# Side-chain changes in a minibinder against a PemK/MazF toxin

The target is a Campylobacterota toxin of the PemK/MazF family, from a type II toxin-antitoxin system. All structures and shifts in binding described here come from computation, and no experiment has confirmed them.

Target sequence: MDYHQWQVVFIHFGDYLEEFEEGKTYTKEDFPYGINVGREFSKPHMAIILSPNPLCRGDTILVAPITKYTPGDEERWDKIVLEKERESFLEKKSSIHLSAIRVVSKKRILRPIFPYIHKSTQREIKKRITSFFRIL

Starting design, a 63-residue minibinder: SNIDLEELLRLMADIFKSFMKEHKPKSAEGTLYIDEKKKKAYLRIVYQEAKTGKIKISFLKIV

Structure prediction before any mutation:
Amino acid sequence: MDYHQWQVVFIHFGDYLEEFEEGKTYTKEDFPYGINVGREFSKPHMAIILSPNPLCRGDTILVAPITKYTPGDEERWDKIVLEKERESFLEKKSSIHLSAIRVVSKKRILRPIFPYIHKSTQREIKKRITSFFRIL
Amino acid sequence: SNIDLEELLRLMADIFKSFMKEHKPKSAEGTLYIDEKKKKAYLRIVYQEAKTGKIKISFLKIV
């Protein structure tokens, strides 16, 4: 399946490993979608493909996860609040997590959800990243 | 740092690709990791060594 920038997909971010030990051997049958250490995003989530279109042809893509809205997200530099009235693929008010951008195998993509996020959201993502890295 | 979204994504992709070529792990994932105190950004790679099956973590500097 061909993917493109700003597409919304449903992605499996791997299973949470409760007793991860660095250096310990694990089998691939335990983690068919890879290992997710710590309390990072685990299990299926919606995500936005950020990869420019030429980079979407490779085996991997870069994505920003979408999670349920939490009060206070409006005040975080790394969160963009999404309203269901603007982003019709949403069932509930949600947030994009710009500080959790991931390089993932296309094998983790479960299905497409929506062809393009709203253009205003695209512009906000670009602005937030540029502004943040300027101070970093 | 004067990087925009496109440059950030290209750096992350290039670093990940280079890591995969050099280490050839059985599996790997990369995640943006921000150290706000030191004002540094890394690609954090969690990977499984092909030879041993062990899970390892590497931090590779972006900025």

The binder's first helix lays L5, L8, L9, M12 and F16 against a largely hydrophobic target surface that includes L50, L62, I101, V103, I129 and F133. Its first strand pairs with the target, with G30 and L32 forming backbone hydrogen bonds to target V103 and I101. Farther along, binder I55 rests among target F20, Y26 and I35.

Each mutant makes one change to the binder and is compared with the running best, which is initially the starting design.

## 1. T31I

Binder T31, in the first strand, lies against target R102. With isoleucine here, predicted affinity increases, and T31I joins the running best.

I31 keeps the R102 contact and also reaches target A100. Both side chains are β-branched and suit a strand, but isoleucine replaces the hydroxyl with a larger nonpolar group. It probably covers the alanine and the hydrocarbon stem of the arginine better.

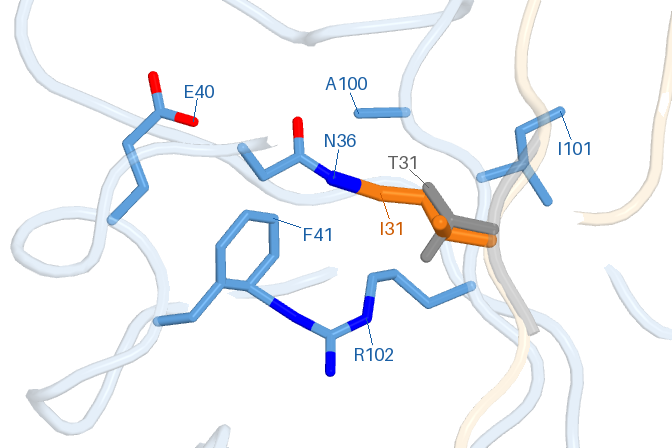
T31I beside target A100, I101 and R102, with the old side chain in gray, the new one in orange and the target's residues in blue. In every panel, a dashed line is a polar contact in that particular model; the text goes by what most predictions agree on, which may be fewer bonds.

## 2. L9Q

L9, on the first helix, touches target L50, P52 and L62. Substituting glutamine is expected to hurt badly, so leucine stays.

Q9 hydrogen-bonds to target S51 and contacts L55 and L62, but gives up L50 and P52. Contacts made by binder L8, F16 and I31 also go. The hydrogen bond likely cannot repay the cost of putting a polar amide in a hydrophobic patch.

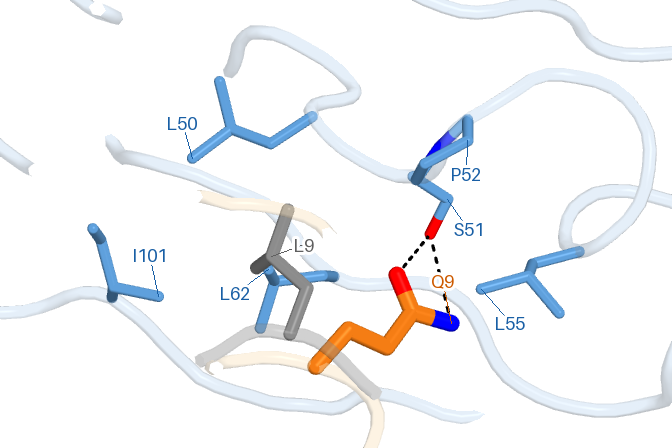
L9Q with target L50, S51, P52, L55 and L62.

## 3. L8V

The neighboring L8 sits against target I129 and F133. When it becomes valine, predicted affinity decreases sharply, and the change is dropped.

V8 retains only F133, and binder S1 loses its backbone hydrogen bond to that residue. Valine is shorter than leucine and less comfortable in a helix, so it may fit this spot poorly.

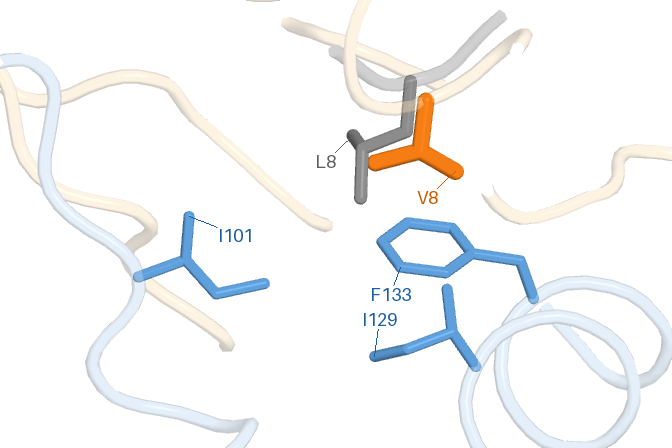
L8V with target I101, I129 and F133.

## 4. L5R

L5 lies near the start of the first helix, touching target I129. Arginine in its place brings a large decrease in predicted affinity and is not kept.

The mutant cannot be placed reliably on the target, so its contacts are unknown. A long, charged side chain is plausibly a poor substitute for leucine against this nonpolar neighbor.

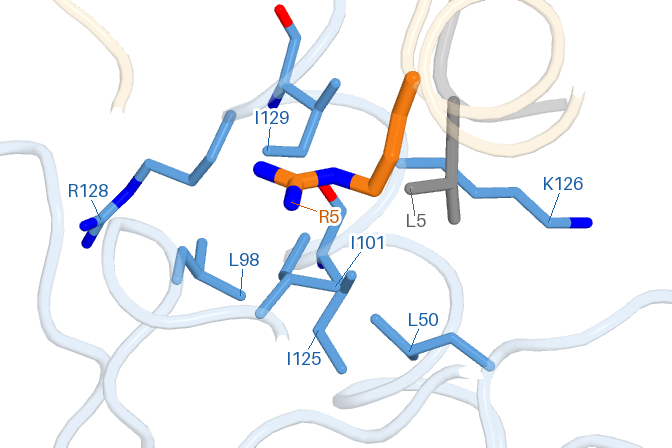
L5R laid onto the earlier design's pose, near target L50, I125, K126 and I129.

## 5. L8Y

This mutant puts tyrosine in place of L8, the leucine against target I129 and F133. The change is expected to hurt greatly, and the running best stands.

No trustworthy binding arrangement emerges. The rigid ring may fit badly, and its hydroxyl may lack a hydrogen-bonding partner among these hydrophobic residues.

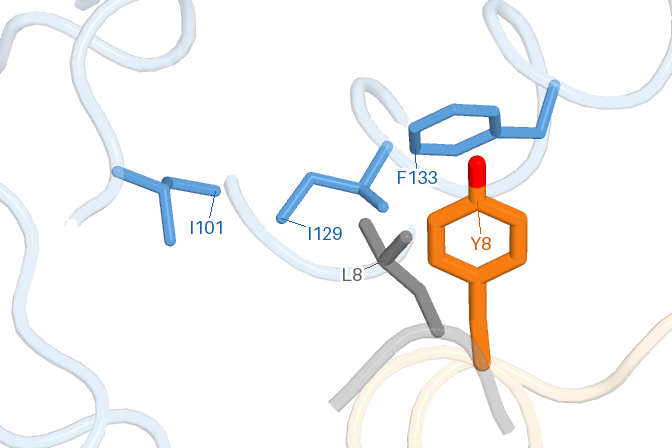
L8Y near target I101, I129 and F133.

## 6. L5V

Valine now replaces L5 and its contact with target I129. Predicted affinity decreases steeply, so L5 remains.

The modelled complex is too uncertain to interpret. Since valine is nonpolar, hydrophobicity alone seems insufficient here, and leucine's shape or its preference for helices may matter too.

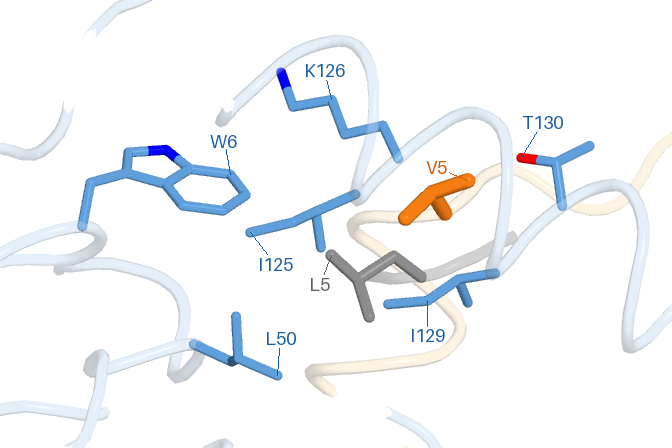
L5V near target W6, L50, K126 and I129.

## 7. F16V

F16, farther along the helix, rests on target V103. Trading it for valine is expected to hurt severely, and the mutant is set aside.

The binder's position becomes uncertain. Removing the large ring could leave a gap beside V103 or weaken the binder's own core, and the prediction cannot distinguish the two.

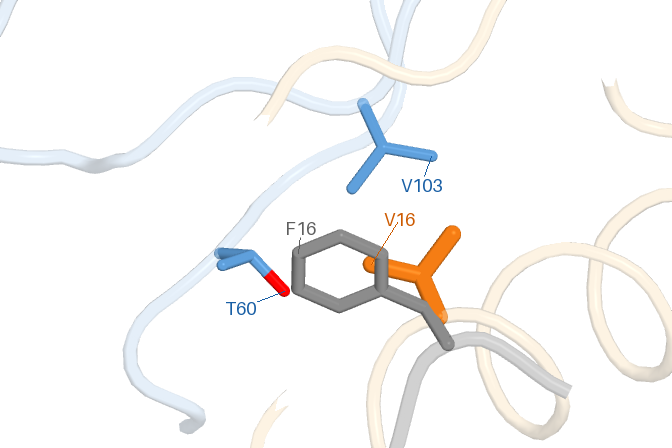
F16V near target T60 and V103.

## 8. I3P

I3, in the loop before the first helix, touches target F133. With proline there, predicted affinity decreases by a wide margin, so isoleucine is retained.

P3 still meets F133, and binder N2 gains a hydrogen bond to that residue's backbone. However, binder S1 loses its backbone bonds to target F133 and R134, and L8 loses I129. Proline restricts the backbone and probably redirects the N-terminus.

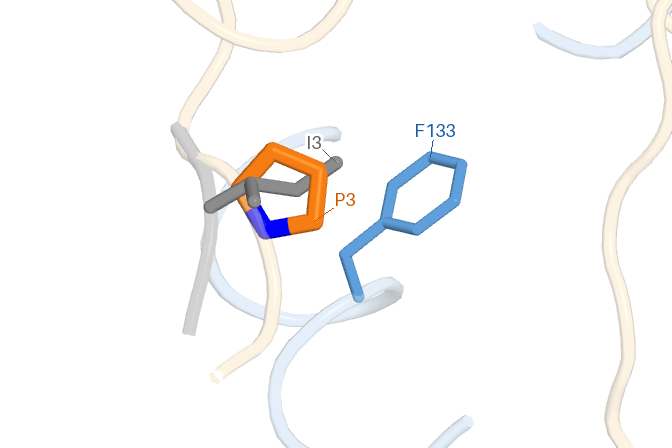
I3P beside target F133.

## 9. L8F

Phenylalanine is the next substitute for L8, which touches target I129 and F133. It is expected to hurt, though less than valine or tyrosine, and is not adopted.

F8 contacts F133 but misses I129. The milder penalty relative to tyrosine suggests that the hydroxyl adds a cost of its own, while even a plain ring fits less well than leucine.

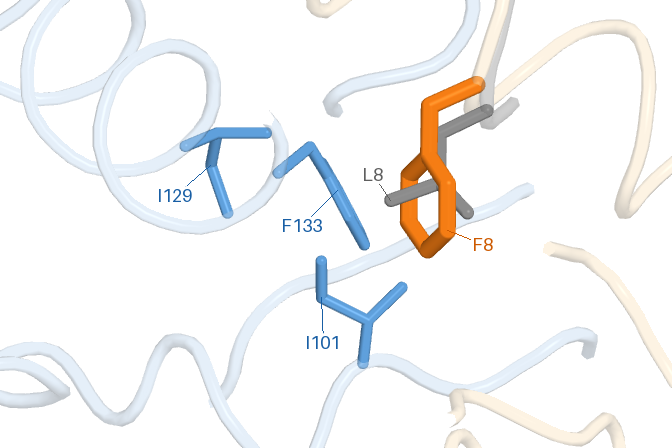
L8F with target I101, I129 and F133.

## 10. E36P

E36, in a binder loop, only grazes target W77. Changing it to proline causes a large decrease in predicted affinity, and glutamate stays.

There is no dependable model of this complex. Losing so faint a contact hardly explains the result. More likely, proline's constrained backbone and missing amide hydrogen distort the loop between the binder's first and second strands.

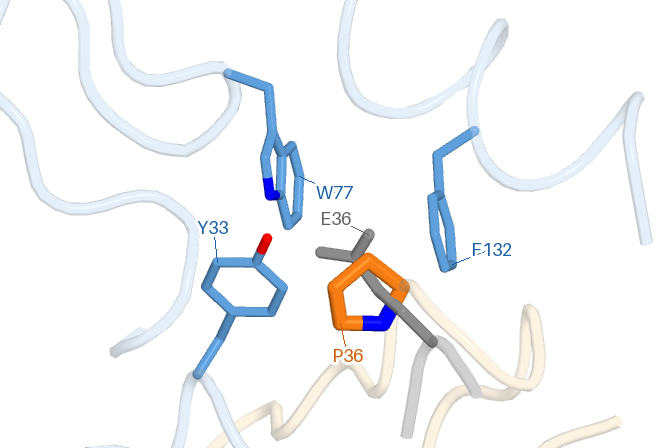
E36P near target Y33, W77 and F132.

## 11. L32A

L32, in the first strand, touches target S99 and I101 and pairs with the backbone of I101. Trimming it to alanine is expected to hurt substantially, so the running best is unchanged.

The binder no longer settles convincingly on the target. Alanine could make the same backbone bonds, which suggests that the strand pairing also needs a well-fitted side chain to support it.

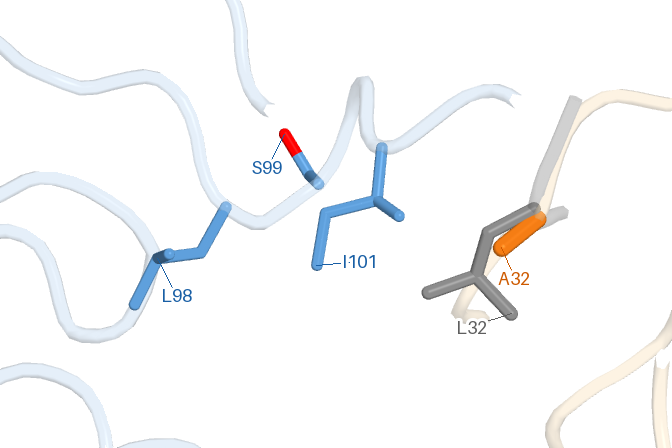
L32A near target L98, S99 and I101.

## 12. R10Y

R10, on the first helix, makes only glancing contact with target L55. Tyrosine here increases predicted affinity, and the running best now carries both T31I and R10Y.

Y10 lies against target P52 and L55. Elsewhere, binder V63 reaches target L136, and the backbone of binder T52 regains a hydrogen bond to target T25. Aromatic rings sit well on proline and leucine, so Y10 probably extends the hydrophobic interface onto surface that arginine left mostly unused.

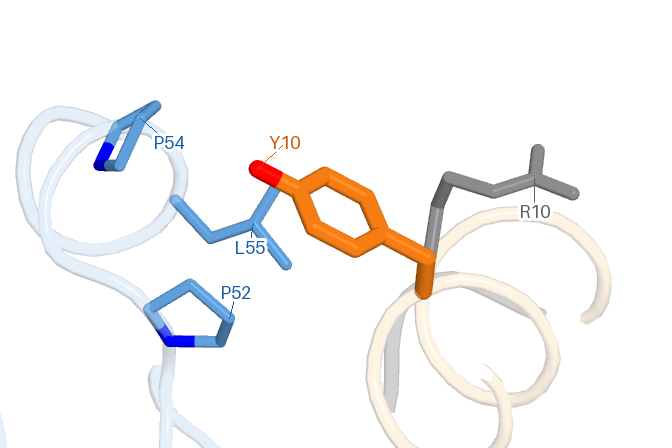
R10Y with target P52, P54 and L55.

## 13. L5I

In the running best, L5 touches target W6, K126 and I129. Its isomer isoleucine is expected to hurt heavily and is not carried forward.

I5 keeps K126 and I129 but loses W6, while binder L8 slips off I129. The two side chains are the same size, which points to shape. As with valine, branching next to the backbone may disturb the helix or its fit.

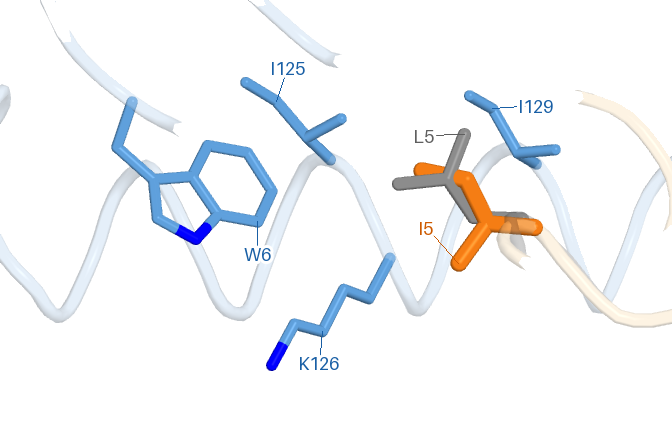
L5I with target W6, I125, K126 and I129.

## 14. V46I

V46, in the second strand, contacts target V37. Lengthening it to isoleucine leaves predicted affinity about level, so valine stays.

I46 merely brushes target I35 and V37, and the bond from binder T52 to target T25 is lost. The extra carbon apparently finds no useful space to fill.

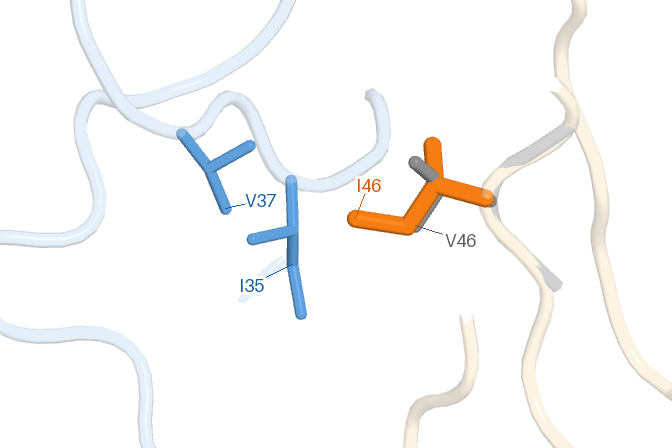
V46I near target I35 and V37.

## 15. E29Q

E29, in the first strand, forms a salt bridge with target R108 but also sits near the like-charged target E40. Neutral glutamine is expected to make little difference and is not adopted.

Q29 hydrogen-bonds to target N36, R102 and the backbone of F13, and touches V104 and R108. These bonds and the relief from repulsion may roughly offset the lost salt bridge.

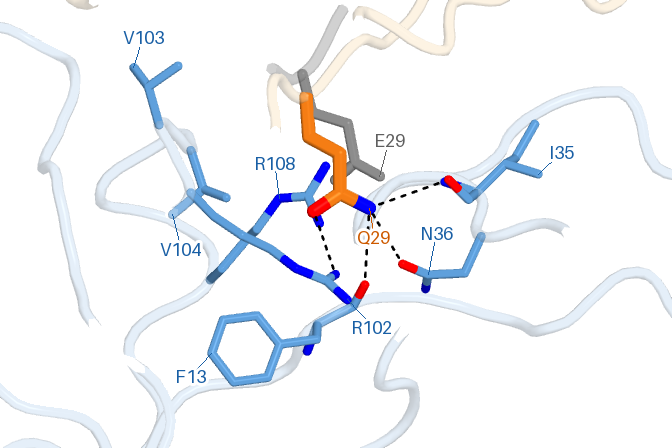
E29Q with target F13, N36, R102, V104 and R108.

## 16. I3L

Leucine replaces I3, the loop residue against target F133. Predicted affinity is essentially unchanged, and the running best keeps isoleucine.

L3 makes the same contact, although binder L8 and V46 lose target I129 and V37, respectively. This loop seems to accept either isomer, consistent with proline's penalty arising in the backbone.

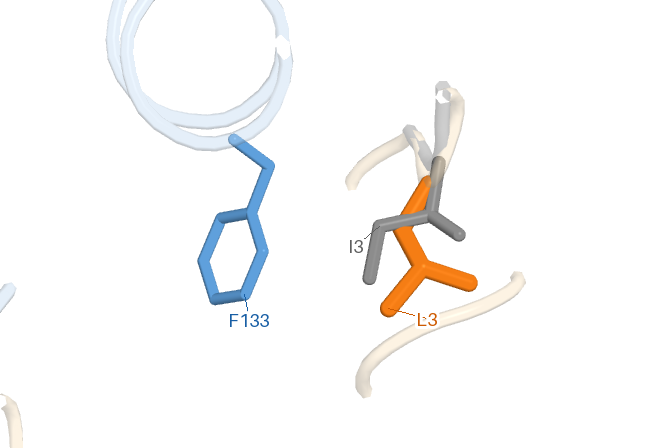
I3L beside target F133.

## 17. K54Q

K54, in the third strand, lies along target G23 and K24. Glutamine is expected neither to help nor to hurt appreciably, so lysine remains.

Q54 keeps both contacts and adds a hydrogen bond to the backbone of G23. That bond may largely replace one with water, giving little net gain.

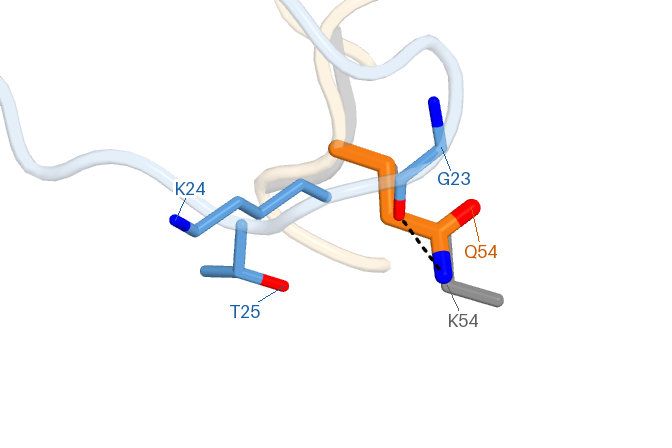
K54Q with target G23, K24 and T25.

## 18. L32F

This mutant enlarges L32, which touches target S99 and I101, to phenylalanine. Predicted affinity decreases, and the change is discarded.

F32 preserves those contacts and the backbone pairing, and also reaches target F133. However, binder V46 and V63 lose target V37 and L136, and G53 loses its backbone bond to target Y26. The bulkier ring may nudge the binder's sheet out of position. Together with L32A, this suggests a space sized for leucine.

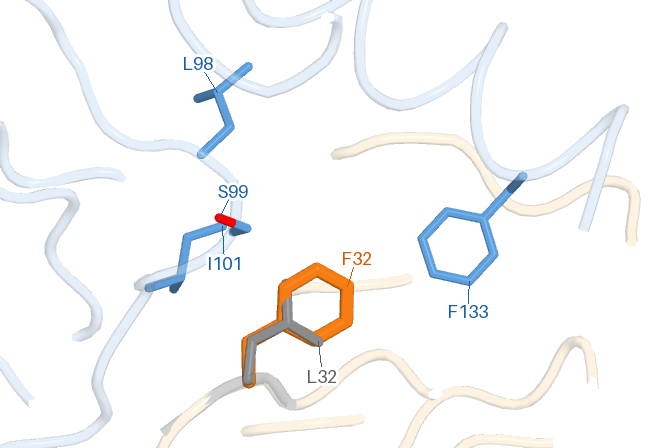
L32F with target L98, S99, I101 and F133.

## 19. L8R

Arginine takes the place of L8 against target I129 and F133. The result is a large decrease in predicted affinity, and leucine is kept.

The prediction yields no credible placement of the binder. Burying a charge here is probably costly, and arginine, like the other replacements, lacks leucine's shape.

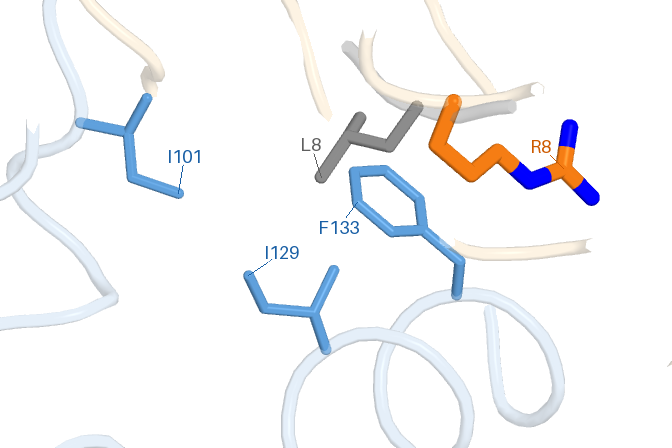
L8R near target I101, I129 and F133.

## The final design

The overall best carries T31I and R10Y. Its predicted affinity is much higher than that of the starting design, and its interface is modelled with confidence.

Final sequence: SNIDLEELLYLMADIFKSFMKEHKPKSAEGILYIDEKKKKAYLRIVYQEAKTGKIKISFLKIV

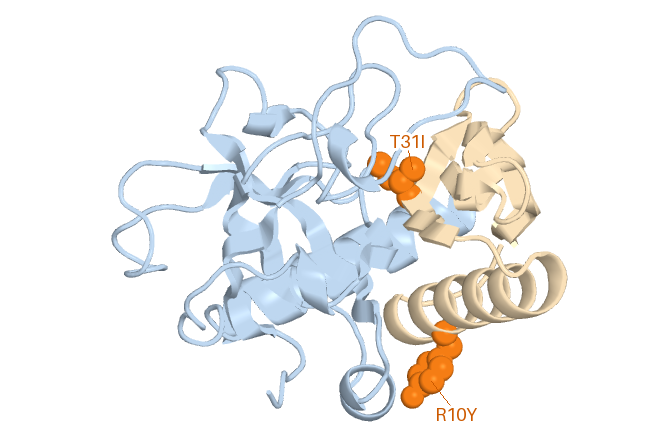
The whole final complex, with the target in pale blue, the binder in pale orange and the side chains that differ from the start as orange spheres.

## What this target wants from a binder

The predictions favor a closely fitted hydrophobic core. On the binder's helix, that means L5 against target W6, K126 and I129, L8 against I129 and F133, L9 against L50, P52 and L62, and F16 against V103. On the strand, L32 supports the backbone pairing with target I101. Every replacement tried at these positions is expected to hurt, even isoleucine at position 5.

The predicted gains come from extending nonpolar contact beside that core, with isoleucine at binder position 31 over target A100 and R102, and tyrosine at position 10 over target P52 and L55. Binder positions 3, 29, 46 and 54 tolerate the conservative changes tried, without a clear predicted benefit.

The predictions argue against polar or charged side chains in the core, against shrinking or enlarging its leucines, and against proline at loop positions 3 and 36. An added hydrogen bond or contact does not by itself raise predicted affinity, especially when the rest of the interface shifts to accommodate it.